# Mutating a minibinder against a hemerythrin-like protein

The target is a hemerythrin-like domain-containing protein from Gammaproteobacteria: MNAIDFLIREHERVKQRFLDISDESHREETRKKMFNELCMELIRHEKMEHKVWYPHFKNDDRLDDTVRHLLTEEKHAEQAIRQFDDIKTVAAWERKFNKLMDDVIHHAEEEEQKLFPKVRKLLTEEELEQIGKDMRQFKRQYPKDLH

The starting design is a 73-residue minibinder: MTPAEKDRIELLFQGIQIAGRNSRRLPKATYLKFLRKYLKLLEKIAGPDSPIAKEARAIVEEAERAYREAQAQ

The site is mostly helical. The target's Phe18, Leu19, Met101 and Ile105 offer a hydrophobic patch beside Lys15. Around it lie the acidic Glu12, Asp20, Asp102 and Glu112, and a loop carrying Asp23, Glu24 and Ser25.

All structures and outcomes here are computed predictions, so real binding may differ. Each mutant is made from and compared with the working design, the best so far. At first this is the starting design, which has no reliable placement on the target.

## Gly15Leu

Q: What does leucine do in place of Gly15, in the binder's first helix?

A: It is predicted to weaken binding. Leucine generally suits a helix better than glycine, but neither version docks convincingly, so contacts cannot explain the result.

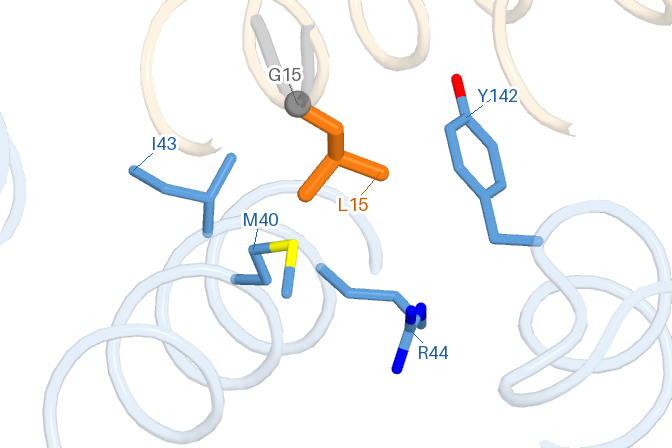
Gly15Leu is overlaid near target Met40, Ile43, Arg44 and Tyr142, with the old residue gray, the new one orange and target residues blue. Throughout, dashed lines are the polar contacts of just the one model drawn; the description keeps to bonds found in a majority of the models.

## Asp7Ser, Arg8Lys, Gln14Asn and Arg25Met

Q: How does the binder fare with these changes along its first helix?

A: The mutant scores below the working design. Positions 7 and 25 lose their charges and positions 8 and 14 shorten, with no dependable pose emerging.

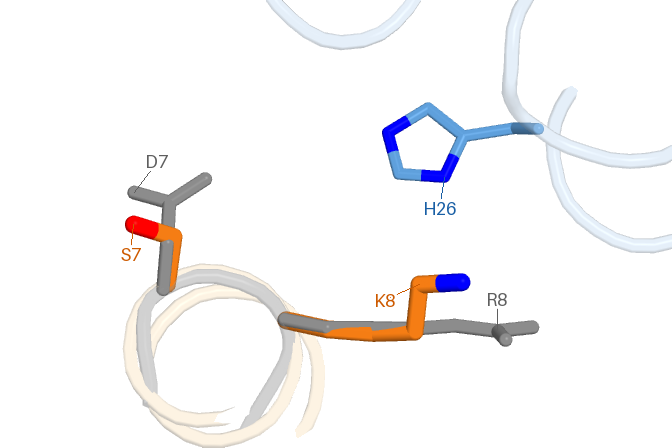
Arg8Lys and Asp7Ser are shown with target His26.

## Leu11Gly, Arg25Val, Lys28Glu and Tyr31Leu

Q: What if the binder's first two helices and their connecting loop change together?

A: The combination is predicted to be deleterious. Glycine may loosen the first helix, and the loop's Glu28 may suit an acidic site poorly, but the placement is too uncertain to tell.

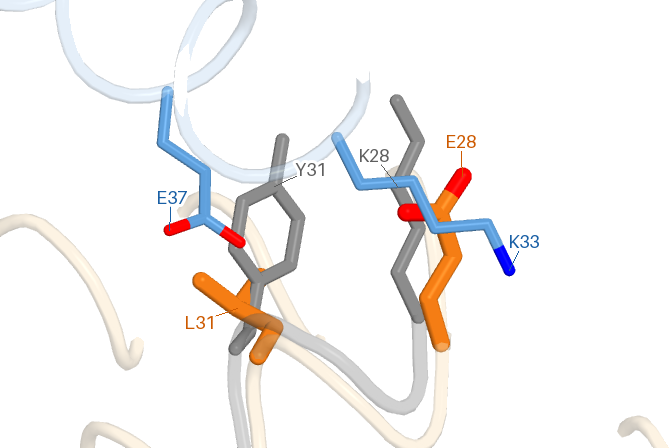
Tyr31Leu and Lys28Glu appear with target Lys33 and Glu37.

## Asn22Leu

Q: What follows when polar Asn22, late in the binder's first helix, becomes hydrophobic leucine?

A: Binding is predicted to weaken. This mutation alone does not settle the binder on the target.

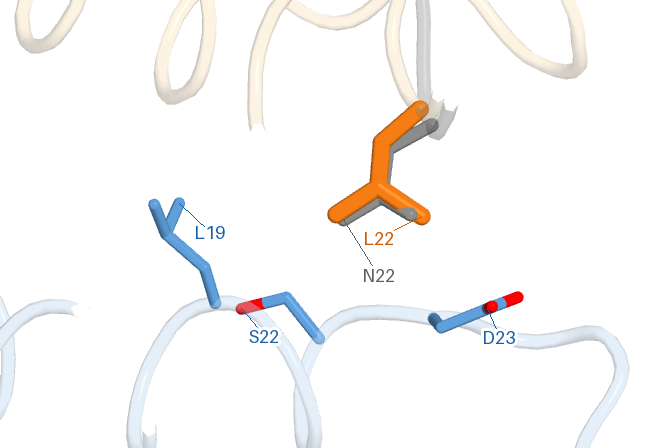
Asn22Leu is shown with target Leu19, Ser22 and Asp23.

## Gly15Met

Q: How does flexible methionine do at binder position 15?

A: Like leucine, it scores below glycine. With the docking still uncertain, no particular contact can be blamed.

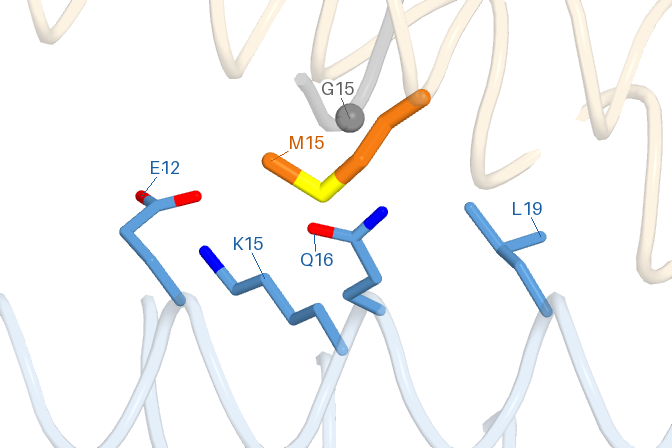
Gly15Met appears with target Glu12, Lys15, Gln16 and Leu19.

## Asn22Tyr

Q: What does an aromatic ring do at binder position 22?

A: Tyrosine is predicted to be deleterious. It can both pack and form hydrogen bonds, yet no credible interface appears.

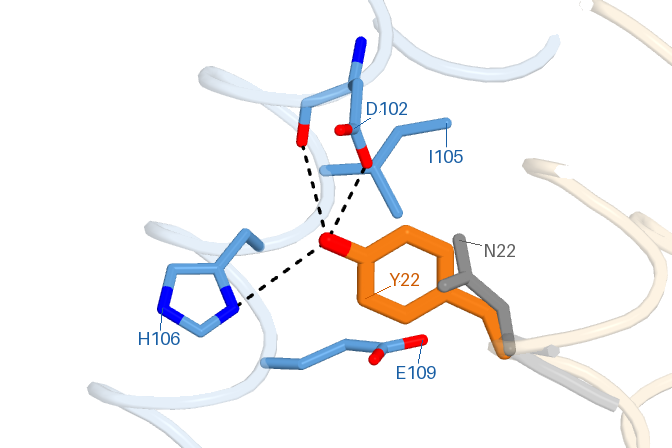
Asn22Tyr is shown with target Asp102, Ile105, His106 and Glu109.

## Ile18Val, Asn22Ala, Arg25Glu and Tyr38Phe

Q: What comes of trimming binder positions 18, 22 and 38 while reversing the charge at 25?

A: The mutant scores below the working design. Its pose is unresolved, and the mutations' effects cannot be separated.

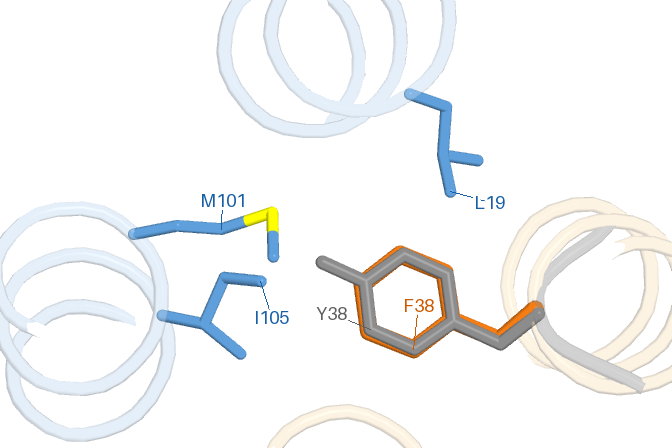
Tyr38Phe appears with target Leu19, Met101 and Ile105.

## Leu12Arg

Q: What does a positive charge do in place of Leu12, in the binder's first helix?

A: It is predicted to weaken binding. Although the site is acidic, this arginine does not give the binder a definite position.

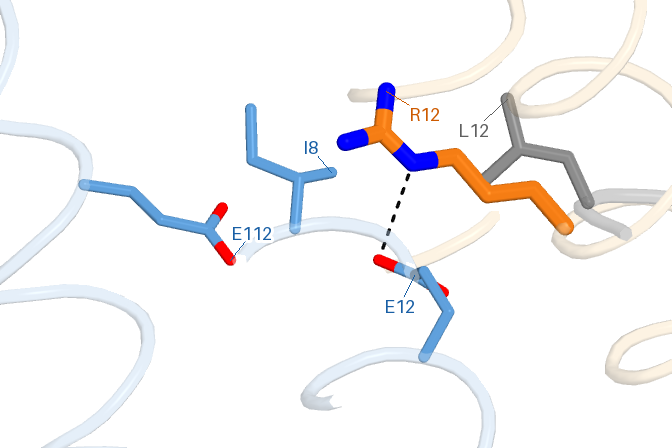
Leu12Arg is shown with target Ile8, Glu12 and Glu112.

## Arg8Lys

Q: How does lysine at binder position 8 fare on its own?

A: It scores below arginine. The charge stays while the guanidinium group, a versatile hydrogen bond donor, goes. No trustworthy pose shows whether that is the cause.

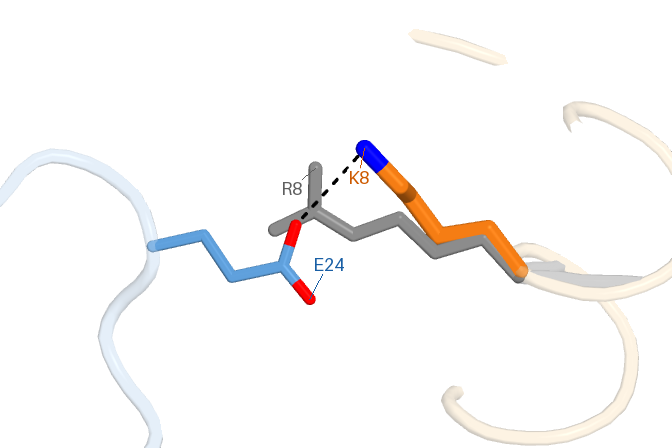
Arg8Lys appears with target Glu24.

## Arg8Tyr

Q: What if the same position takes tyrosine?

A: Trading the charge for a ring is predicted to be deleterious. The binder's placement remains in doubt.

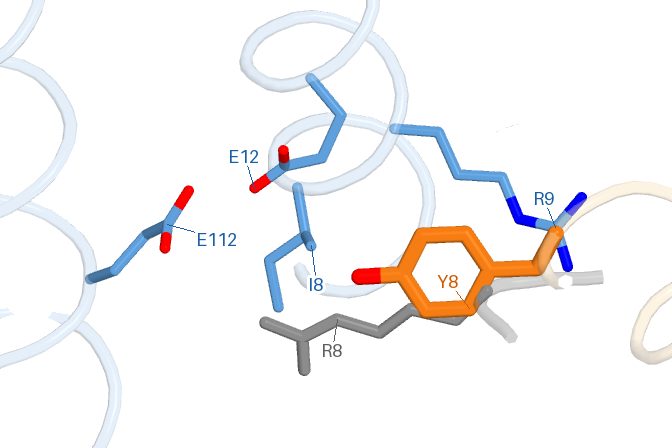
Arg8Tyr is shown with target Ile8, Arg9, Glu12 and Glu112.

## Arg8Ala, Leu11Arg, Asn22Glu and Leu26Phe

Q: What happens when the binder's first helix has its charges rearranged and its loop gains phenylalanine?

A: Weaker binding is predicted. There are no reliable contacts to account for it.

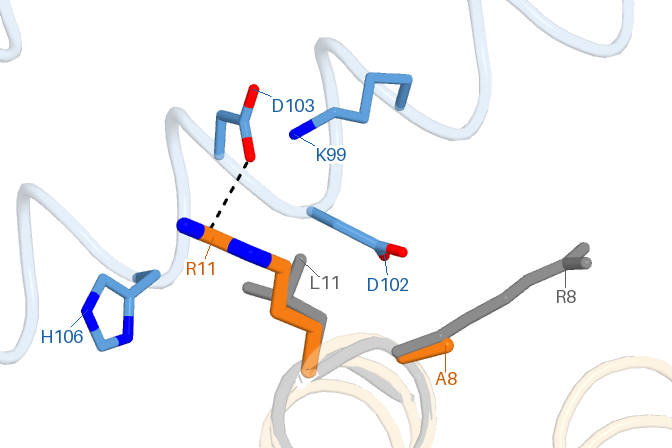
Leu11Arg and Arg8Ala appear with target Lys99, Asp102, Asp103 and His106.

## Lys37Ala

Q: What is the effect of cutting Lys37, in the binder's second helix, back to alanine?

A: The mutant scores below the working design. Removing this charge is not enough to establish a pose.

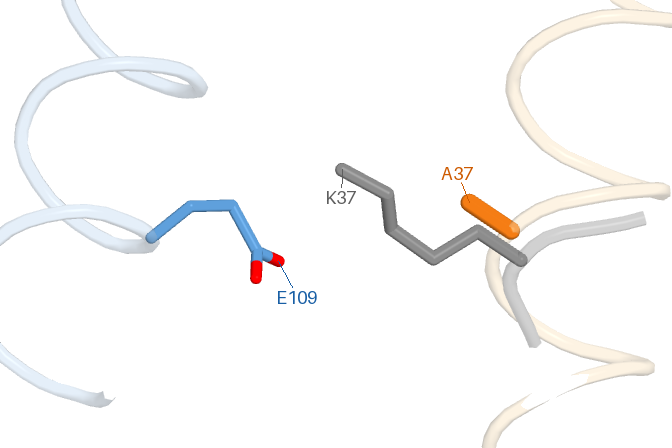
Lys37Ala is shown with target Glu109.

## Gly20Val

Q: How does valine do in place of Gly20, in the binder's first helix?

A: It is predicted to be deleterious. Valine branches next to the backbone, an awkward shape for a helix, but without a settled pose the cause is open.

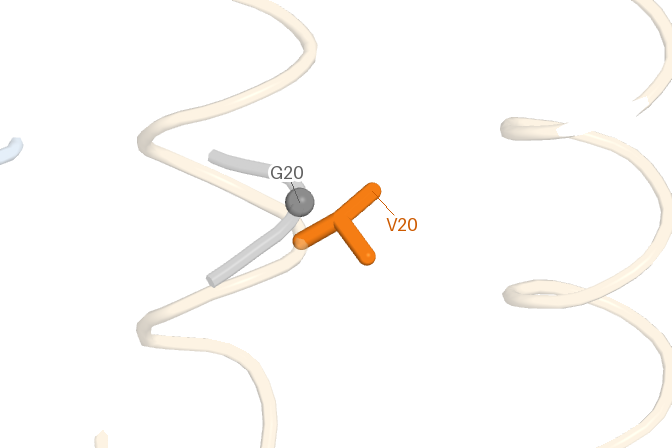
Gly20Val is shown with no target residue close enough to draw.

## Ile18Arg, Asn22Leu, Leu26Lys and Lys37Ile

Q: What if binder positions 18 and 26 turn positive while 22 and 37 turn hydrophobic?

A: Binding is predicted to strengthen greatly, and this mutant becomes the working design.

A well-defined pose now appears. On the binder's first helix, Arg18 rests against target Leu19 and Asp20 and forms a salt bridge with the latter, while Leu22 lies against target Leu19 and Asp23. In the binder's loop, Lys26 pairs with target Glu24. On its second helix, Ile37 meets target Ile105.

The likely explanation is complementarity, with hydrocarbon against the hydrophobic patch and positive charge at its acidic rim. No single mutation can take the credit. Asn22Leu alone scores below the starting design, so it either depends on its partners or is carried by them.

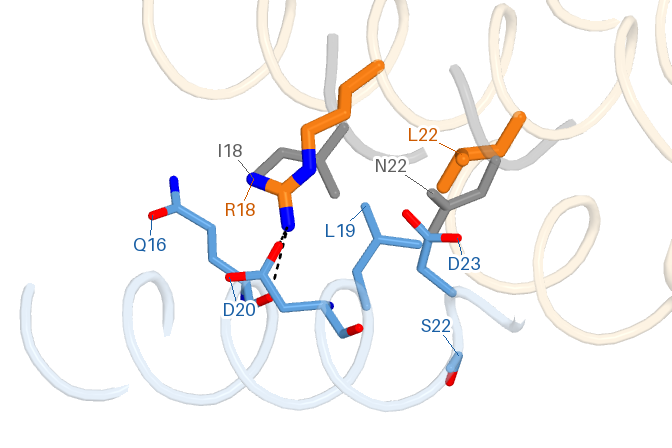
Ile18Arg and Asn22Leu appear with target Gln16, Leu19, Asp20, Ser22 and Asp23.

## Arg8His, Gly15Leu, Phe34Met and Tyr38Lys

Q: How do these changes to the target-facing sides of the binder's first two helices turn out?

A: The mutant scores below the working design, and the pose shifts.

Binder Phe34 nestles among target Lys15, Phe18, Leu19, Met101 and Ile105, whereas Met34 reaches only Lys15 and Glu109. Binder Arg8 forms salt bridges with target Glu12 and Glu112, which His8 exchanges for a hydrogen bond to Glu12 and packing against Arg9. Binder Lys38 pairs with those glutamates, but puts a positive charge near target Lys15, where Tyr38 simply packs. Binder Leu15 adds contact with target Glu12 and Lys15.

Losing the ring from the hydrophobic patch plausibly outweighs the new contacts, although that change is not isolated.

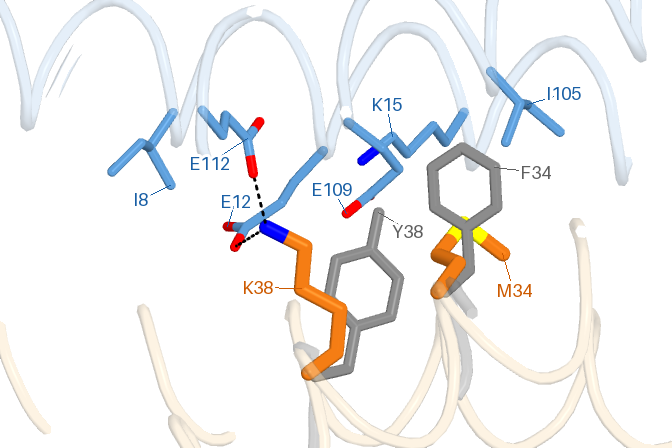
Phe34Met and Tyr38Lys are overlaid near target Ile8, Glu12, Lys15, Ile105, Glu109 and Glu112.

## Thr30Val

Q: What does swapping a hydroxyl for a methyl do at Thr30, early in the binder's second helix?

A: It is predicted to be strongly beneficial, and Val30 joins the working design. Threonine touches target Met101, and valine keeps that contact while adding target Ser22.

Nearby, binder Lys28 loses a hydrogen bond to the backbone of target Ser22, but also moves clear of the like-charged target Arg31. A nonpolar side chain probably suits the edge of the patch better, and reduced repulsion may contribute.

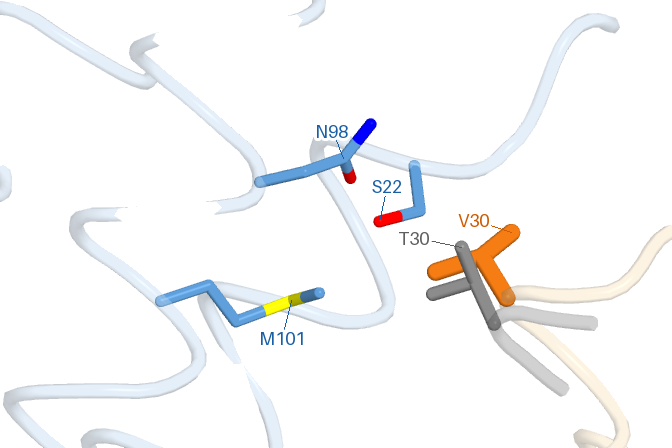
Thr30Val is shown with target Ser22, Asn98 and Met101.

## Arg18Ile, Lys26Leu, Lys28Thr and Leu41Lys

Q: What happens when binder positions 18, 26 and 28 lose their positive charges and position 41 gains one?

A: Binding is predicted to weaken sharply. Binder Ile18 still touches target Leu19 but cannot keep arginine's salt bridge to Asp20. In the binder's loop, Leu26 and Thr28 make no lasting contact, where both lysines pair with target Glu24.

On the binder's second helix, Leu41 only grazes the target. Lys41 pairs with target Glu109 and Glu112 but sits near the like-charged Lys15. Meanwhile binder Arg8 loses its own bridge to Glu112. The new pairs appear to be poor compensation for those lost along the acidic rim.

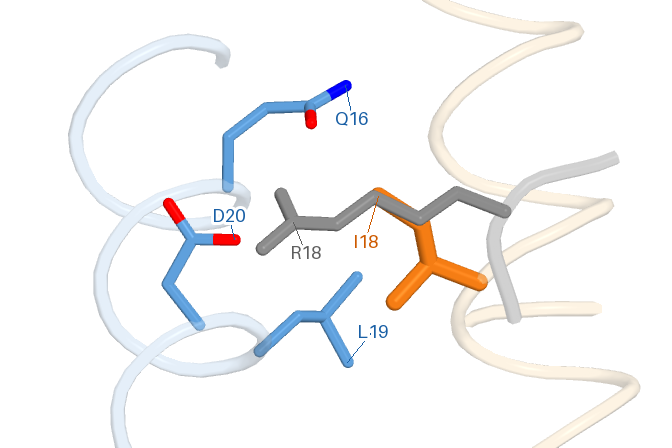
Arg18Ile appears with target Gln16, Leu19 and Asp20.

## Arg8Phe

Q: How does phenylalanine fare at binder position 8?

A: It scores far below the working design. Binder Arg8 lies against target Ile8 and Glu12 and forms salt bridges with Glu12 and Glu112, despite the nearby positive Lys15. With phenylalanine, the binder no longer docks reliably. As this is the only mutation, it suggests that arginine anchors this end of the interface in a way an uncharged ring cannot.

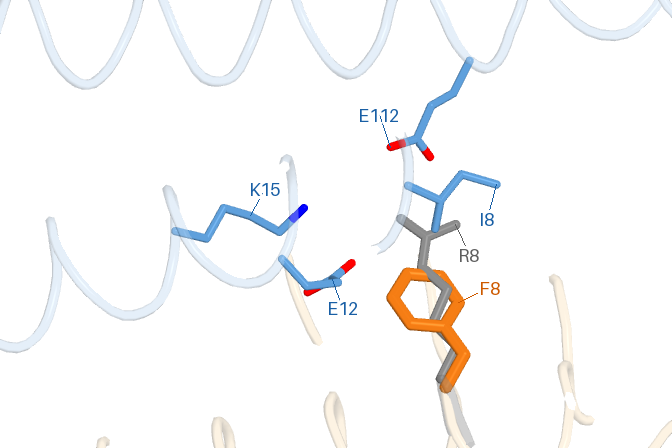
Arg8Phe is laid onto the earlier pose beside target Ile8, Glu12, Lys15 and Glu112.

## Gly20Leu

Q: What does leucine do at binder position 20, in the first helix?

A: It is predicted to strengthen binding and is kept. Neither glycine nor leucine makes steady contact with the target. Elsewhere, binder Arg25 gains a hydrogen bond to target Ser25, and binder Ile37 gains contact with target Lys15.

The effect therefore seems indirect, perhaps through a steadier helix. Leucine favors helices more than valine does, which could explain their different outcomes, though valine is tried only in the starting design.

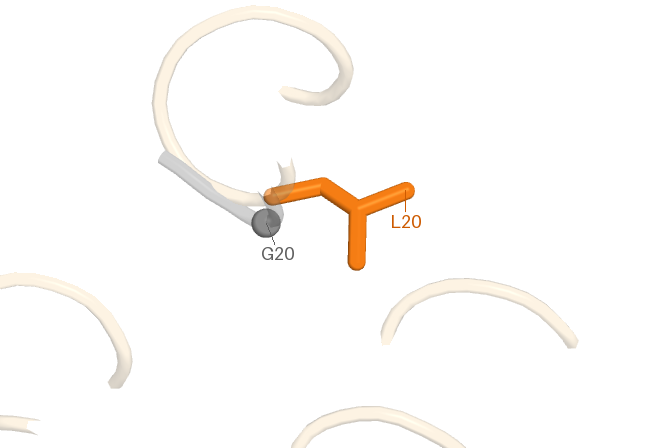
Gly20Leu is shown with no target residue near enough to draw.

## The resulting design

The best design carries Ile18Arg, Gly20Leu, Asn22Leu, Leu26Lys, Thr30Val and Lys37Ile. It scores far above the starting design, and its interface is predicted with confidence.

Its sequence is: MTPAEKDRIELLFQGIQRALRLSRRKPKAVYLKFLRIYLKLLEKIAGPDSPIAKEARAIVEEAERAYREAQAQ

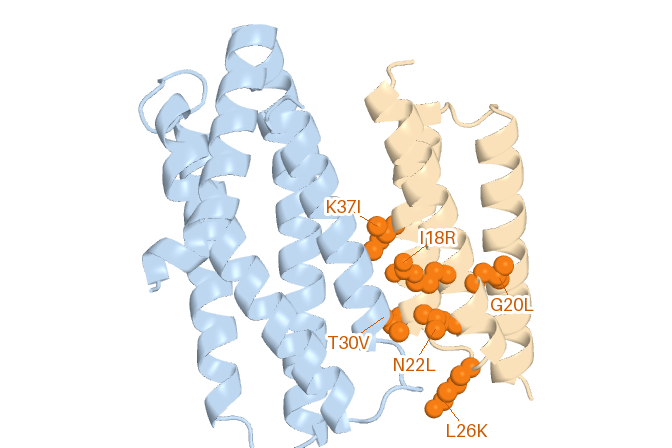
The whole complex has the target pale blue and the binder pale orange, with side chains that differ from the start as orange spheres.

## What this target wants from a binder

The predictions favor a hydrophobic center, with binder Phe34 against target Phe18, Leu19, Met101 and Ile105. Around it, the binder's aliphatic Leu22, Val30 and Ile37 meet target Leu19, Ser22 and Ile105 respectively. Binder Tyr31 adds aromatic packing at target Leu19 and Ser22, as Tyr38 does at target Lys15. Of these, only Val30 has its benefit isolated by a single mutation.

At the rim they favor long, positive side chains. Binder Arg8 pairs with target Glu12 and Glu112, and likewise Arg18 with Asp20, Arg25 with Asp23, Lys26 and Lys28 with Glu24, and Lys33 with Asp102. Away from the interface, binder position 20 does best with helix-forming leucine.

They disfavor an aromatic ring at binder position 8. Judging from combined mutations, it also seems best to avoid replacing binder Phe34, stripping the charges that face target Asp20 and Glu24, or placing lysine at binder position 38 or 41, close to target Lys15.